# Shaping a minibinder against a mycobacterial DUF427 protein

The target is a DUF427 domain-containing protein from an unclassified Mycobacterium, possibly just one domain of it. Its site spans strands and loops bearing aromatic and charged side chains.

Target sequence: MTHGHSGRRPIHIPTDEYPITVNPTGRRVTVRIGDEIIADSANALTLQESNHPAVQYIPLSDVKTDLLARSQTTSYCPFKGDAAYFHVTTAAGRCVADAIWTYEQPFAAVAPIAGHVAFYSDKADISVADA

Starting binder, 73 residues: PPLRSDPEAERKLRFAEEALQHPPTREKLAELERVGEELAAMVRAARGDEENLSYMLSYFRFFLSRYRKRLRR

This is the structural model for those sequences.
Amino acid sequence: MTHGHSGRRPIHIPTDEYPITVNPTGRRVTVRIGDEIIADSANALTLQESNHPAVQYIPLSDVKTDLLARSQTTSYCPFKGDAAYFHVTTAAGRCVADAIWTYEQPFAAVAPIAGHVAFYSDKADISVADA
Amino acid sequence: PPLRSDPEAERKLRFAEEALQHPPTREKLAELERVGEELAAMVRAARGDEENLSYMLSYFRFFLSRYRKRLRR
Repeated sequence: MTHGHSGRRPIHIPTDEYPITVNPTGRRVTVRIGDEIIADSANALTLQESNHPAVQYIPLSDVKTDLLARSQTTSYCPFKGDAAYFHVTTAAGRCVADAIWTYEQPFAAVAPIAGHVAFYSDKADISVADA
Repeated sequence: PPLRSDPEAERKLRFAEEALQHPPTREKLAELERVGEELAAMVRAARGDEENLSYMLSYFRFFLSRYRKRLRR
């Protein structure tokens, strides 16, 4: 992770030894914080990075965006690009800081996740319906 | 998911990333292998942060693999 360095930021391309794939989830994905639905989508993408748990990327249009506030937090992934974050404040008034990340200009290897957001699984309840 | 802060693991990742900015040496490779084993031990010992540390280890191993390939050239 390279913040504040004067050198080039590294860019890495997925390989057969470290693959990243992005495919339609093909099932309904619902995200809750407490009892509140924050997102509900039939158009999510599943990102699989190496042997890590799959991540659901949800179109921003399927998220209750009036509950989101842009965070000052940023980060960089050499495979995916610059990440931005959102806080979520539920209707009940619960604020969950940096619950959501997004890559607004993702690198070519993961280009389809543009316009999508993902949730941290320890900050939100993510369910994927059975087929 | 984007990596969450872990200063010790971040130092190890930075060490590997910086090593790739210089011509490779057998001595630096040995250092990287030791650091990689330290990070692997952190993953095995983790409580409640296993997923984050496992991503960091995966990135470290990706950097180490690239370092080894450069040394063979």

The structures are computed, not measured, and so is every effect on binding, which reflects how a model judges the predicted interface.

Initially, the binder's N-terminal loop lies against target Y85, W101 and Y120, while its helix 3 meets target H12, Y18, E49, H52 and F79. Each mutant is made from the parent, the best binder so far, and only helpful mutants are carried forward.

## Helix 1 and the N-terminal loop

What does E17M do in helix 1?

Result: It is predicted to be harmful. Binder E17 only grazes target P10, yet with methionine the binder cannot be placed reliably. So faint a contact does not explain the loss.

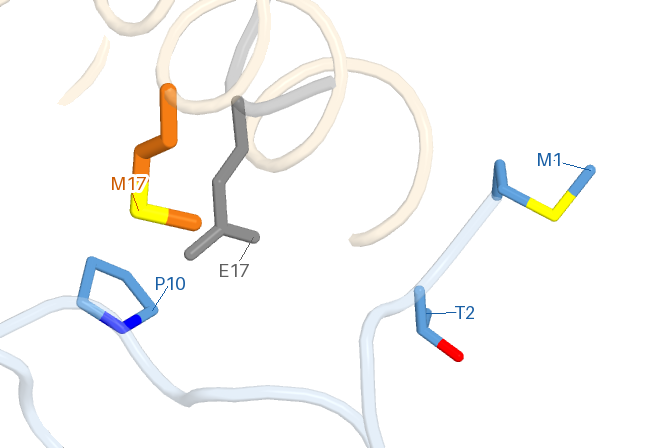
E17M near target M1, T2 and P10, with the old side chain gray, the new one orange and target residues blue. These views use one predicted model apiece and draw its polar contacts as dashes; the discussion ignores those that don't recur across predictions.

How does P2T fare in the N-terminal loop?

Result: The prediction is harmful. Binder P2 rests against target Y85, W101 and Y120, whereas the threonine mutant has no dependable pose. A hydroxyl group may suit this aromatic patch poorly.

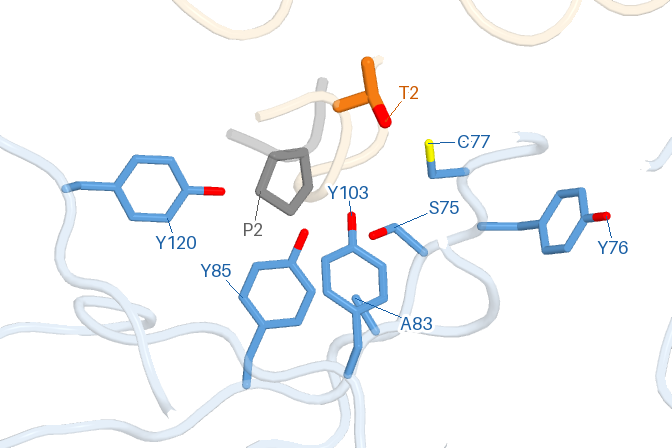
P2T with target A83, Y85, Y103 and Y120.

## The middle of helix 3

What happens with M56Y?

Result: This mutation is predicted to be helpful and joins the parent. Neither side chain holds a steady contact with the target, so the contacts leave the gain unexplained.

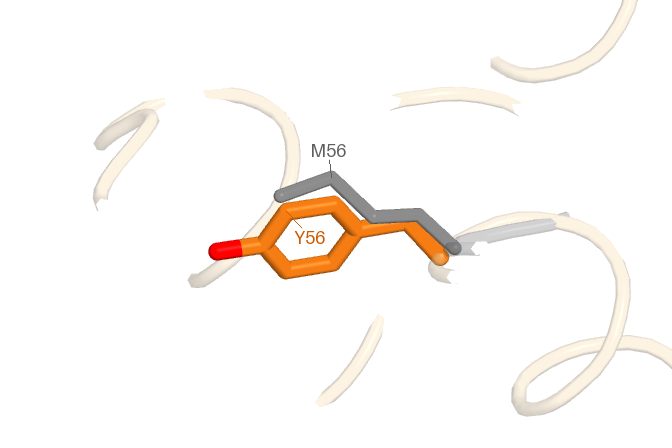
M56Y, with no target residue close enough to draw.

What if Y55M and Y59F come together?

Result: The pair is predicted to be very harmful. Binder M55 still touches target H52 but loses E49. Binder F59 keeps target Y18 and F79 but lacks the hydroxyl that bonded to E49. Binder S58 also leaves target Y18, while binder F59 and L13 pick up target M1. Losing E49 plausibly matters, though the blame cannot be divided between the mutations.

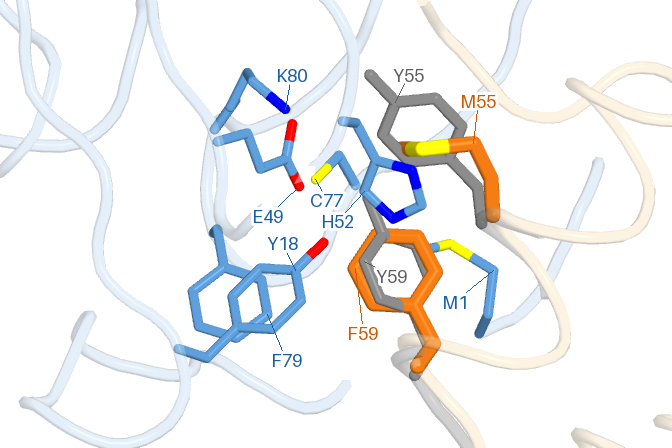
Y55M and Y59F with target Y18, E49, H52 and F79.

What does Y55T do alone?

Result: It too is predicted to be very harmful. The tyrosine spans target E49 and H52, and with threonine the binder's placement becomes uncertain. The short side chain probably cannot cover the same surface.

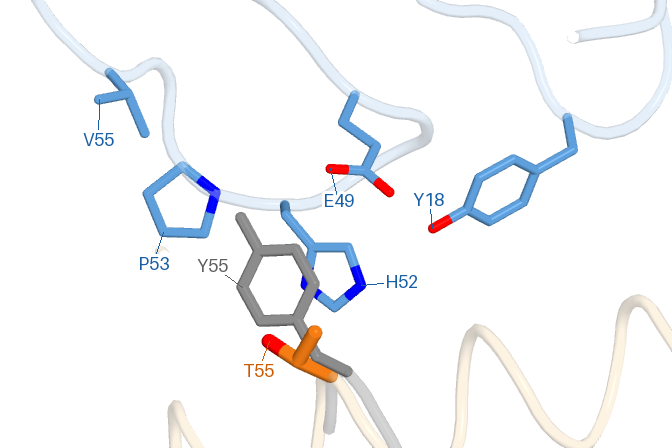
Y55T with target E49, H52 and P53.

And Y55L?

Result: Leucine is predicted to be harmful. It retains target H52 but not E49, and binder S58 slips off target Y18. Aliphatic bulk seems to replace only part of what the ring supplies.

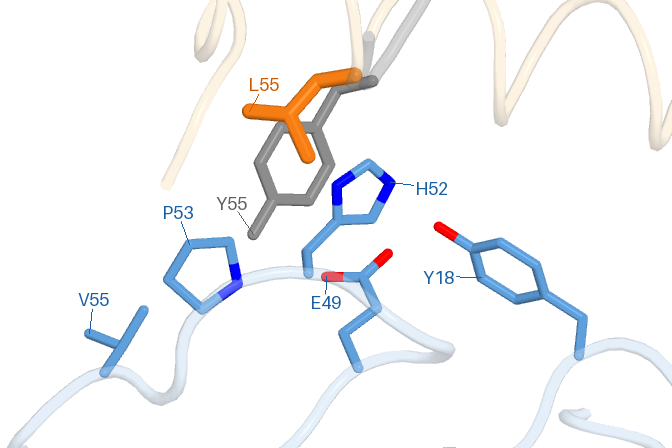
Y55L with target Y18, E49 and H52.

## Back to helix 1 and the loop

How does R14Y fare in helix 1?

Result: It is predicted to be harmless, with no real gain, so R14 stays. Neither residue engages the target consistently, which fits a tolerant position.

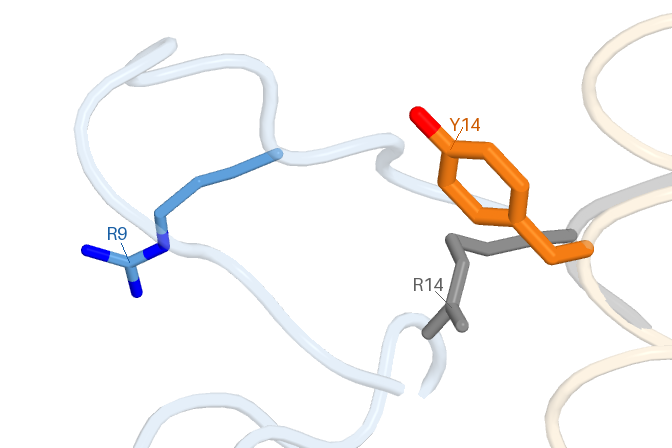
R14Y near target R9.

What does P2V do in the loop?

Result: Valine is predicted to be harmless, and the parent keeps proline. Of target Y85, W101 and Y120, valine touches only W101, and the binder shifts. The backbone of binder L3 bonds to target Y85, binder R14 and E17 reach target R9, and binder F62 and R66 leave target H12. These gains and losses may roughly cancel.

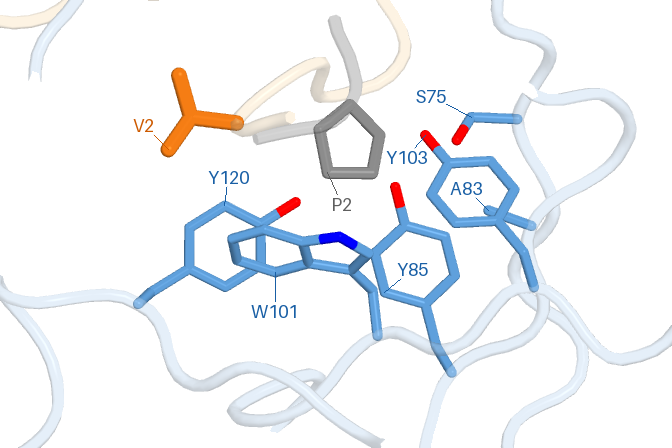
P2V with target Y85, W101 and Y120.

What about P2G?

Result: Glycine is predicted to be harmful. Packing against the target's aromatic patch disappears, leaving a backbone hydrogen bond to target Y120. Taken with threonine and valine, this suggests that position 2 prefers a nonpolar side chain.

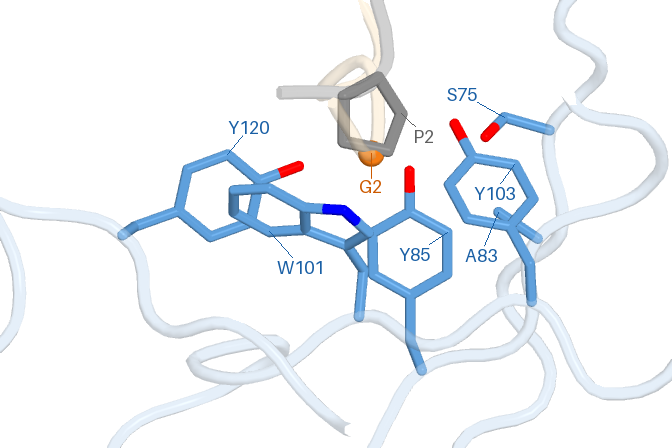
P2G with target Y85, W101 and Y120.

## Helix 3 around target E49 and H52

What follows from Y55R?

Result: Arginine is predicted to be very harmful, even though it forms a salt bridge with target E49 and still lies against H52. A flexible, charged chain appears to be a poor substitute for tyrosine's flat ring, despite having the same partners.

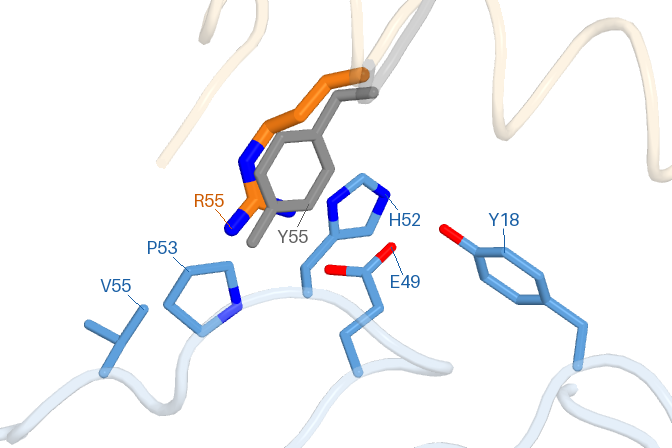
Y55R with target E49, H52 and P53.

How does E51D fare?

Result: The shorter acid is predicted to be harmful. It loses glancing contacts with target P53 and S121, and binder R4 ends up near target K123. Repulsion between those positive charges may contribute.

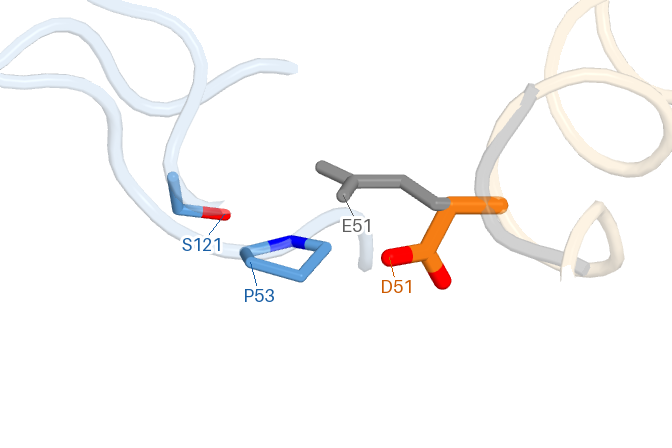
E51D with target P53 and S121.

What does S54L change?

Result: It is predicted to be harmless, and the parent is unchanged. Serine and leucine both merely brush target H52, so the extra bulk apparently finds little to grip.

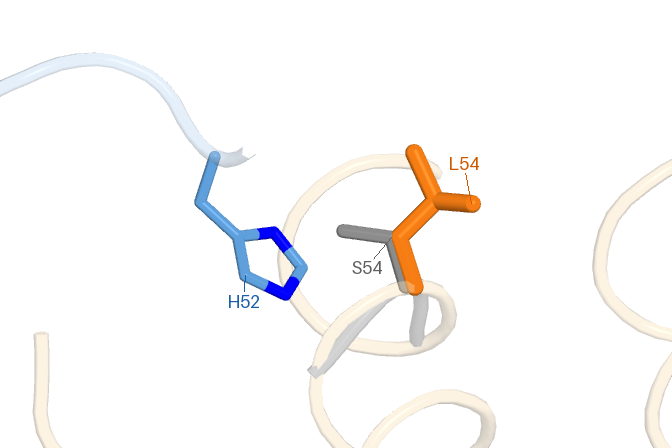
S54L beside target H52.

What happens with Y59V?

Result: This mutation is predicted to be harmful. Valine keeps target F79 but loses Y18 and the hydrogen bond to E49. Binder S58 also parts from target Y18, and binder F62 and R66 from target H12. New contacts from binder P2, E17 and F63 to target A83, H12 and P78, respectively, seem insufficient to compensate.

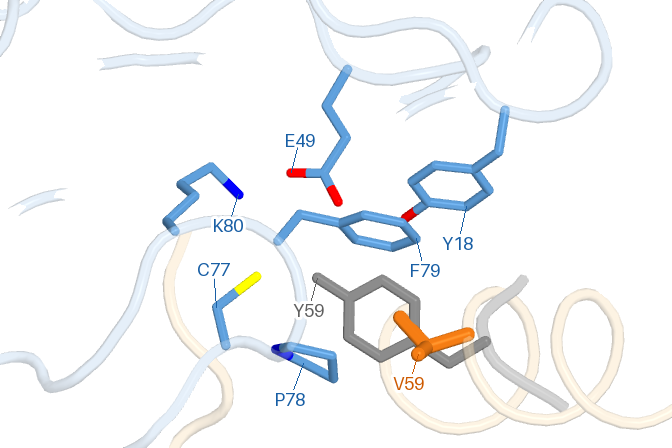
Y59V with target Y18, E49, P78 and F79.

## Helix 1 and the C-terminal half of helix 3

What do E10D and A16G do together in helix 1?

Result: The pair is predicted to be helpful, and both enter the parent. Neither position makes lasting contact with the target before or after. The contacts offer no explanation, and neither mutation can be credited alone.

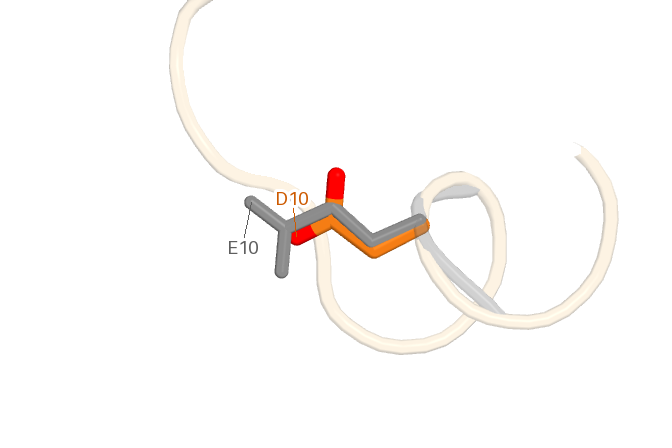
E10D, with no target residue close enough to draw.

What about E17L in helix 1 with F62L in helix 3?

Result: Together they are predicted to be very harmful. Binder position 17 rests on target P10 either way, while binder L62 keeps target Y18 and F79 but loses H12. The missing aromatic ring is a plausible cause, although the effect of E17L cannot be separated out.

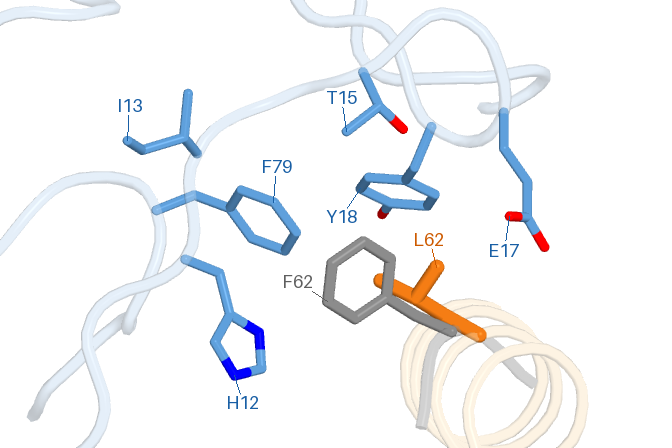
F62L with target H12, Y18 and F79.

How does F63V fare in helix 3?

Result: It is predicted to be very helpful and is carried forward. Phenylalanine presses on target H12, whereas valine hardly reaches it. Binder E17 now hydrogen-bonds to H12, binder Y59 gains target C77 and binder F62 gains target T15, though binder S58 loses packing on target H52. The smaller side chain may let its neighbours settle more closely.

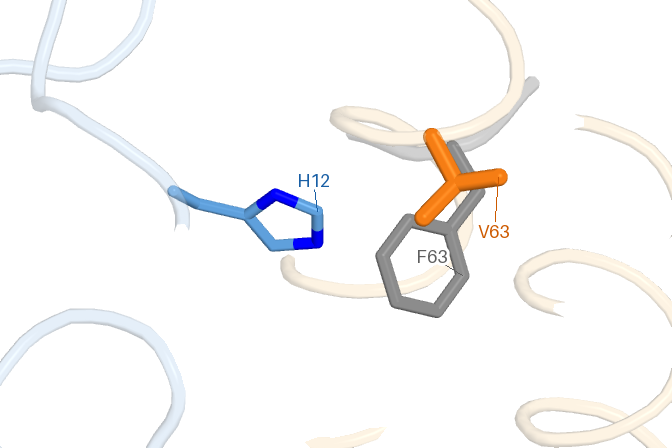
F63V beside target H12.

## Along helices 3 and 1

What do Y55S and Y59M do together?

Result: The combination is predicted to be very harmful. Binder S55 loses target E49 and only skims H52. Binder M59 touches target P78 and F79, giving up Y18, C77 and the bond to E49. Binder S58 and F62 also lose target Y18 and T15, respectively. This fits the earlier single mutations, which suggest that both tyrosines matter.

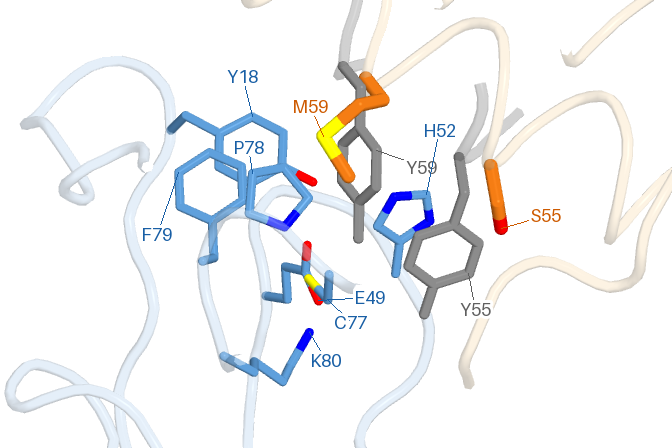
Y55S and Y59M with target Y18, E49, H52 and F79.

What does E51F do?

Result: Phenylalanine is predicted to be harmful, despite turning a light touch on target P53 into real packing. The contacts do not account for this, and glutamate remains preferred over both replacements tried.

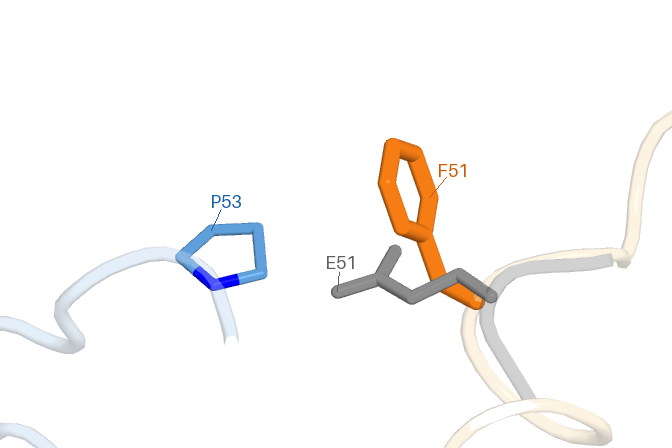
E51F beside target P53.

What happens with R14S in helix 1?

Result: Serine is predicted to be harmless, and the parent keeps arginine. Like tyrosine before it, serine has no steady partner on the target.

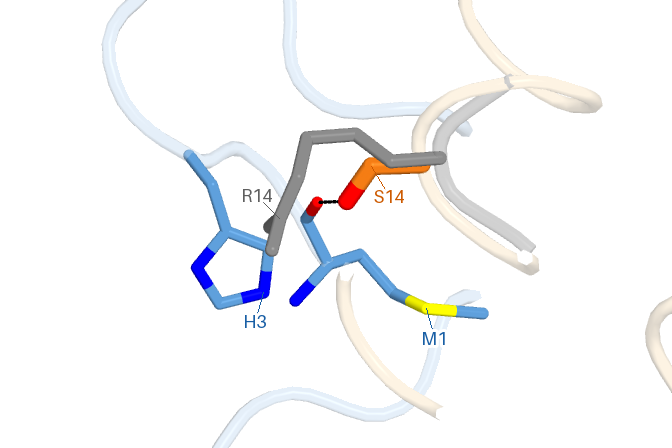
R14S near target M1 and H3.

## The whole interface

The best design carries E10D, A16G, M56Y and F63V. It is predicted to be far better than the start, with a confidently modelled interface.

Final sequence: PPLRSDPEADRKLRFGEEALQHPPTREKLAELERVGEELAAMVRAARGDEENLSYYLSYFRFVLSRYRKRLRR

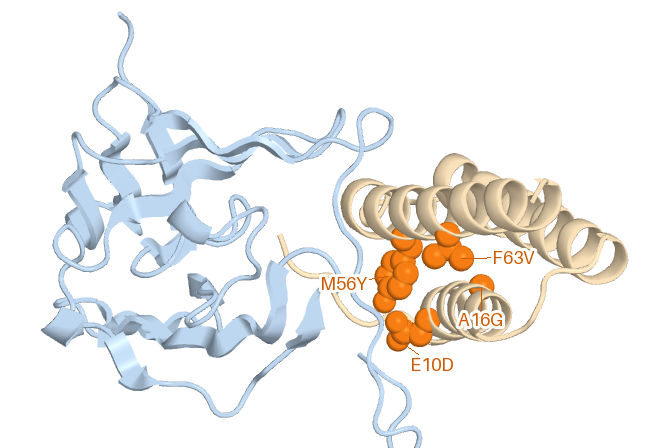
The final complex, with the target pale blue, the binder pale orange and side chains that differ from the start as orange spheres.

The predictions favor an aromatic face on helix 3. Binder Y55 covers target E49 and H52, and binder Y59 lies against target Y18, C77 and F79 while hydrogen-bonding to E49. Binder F62 spans target H12, T15, Y18 and F79, though the evidence for needing its ring comes from a double mutant. Beside it, position 63 does better with valine than phenylalanine. In the loop, they favor a compact nonpolar residue at position 2, proline or valine, facing target W101.

Polar contacts surround this core in the model. Binder E17 and R66 hydrogen-bond to target H12, and binder S58 to target H52. Binder R4 and K69 form salt bridges with target D122 and target E17, respectively. Most of these are untested by mutation.

The predictions also favor keeping binder E17, E51, Y56 and the D10/G16 pair, while positions 14 and 54 tolerate the changes tried. They argue against glycine or threonine at position 2, and against trading Y55 or Y59 for the nonaromatic side chains tried, even when the trade adds a salt bridge.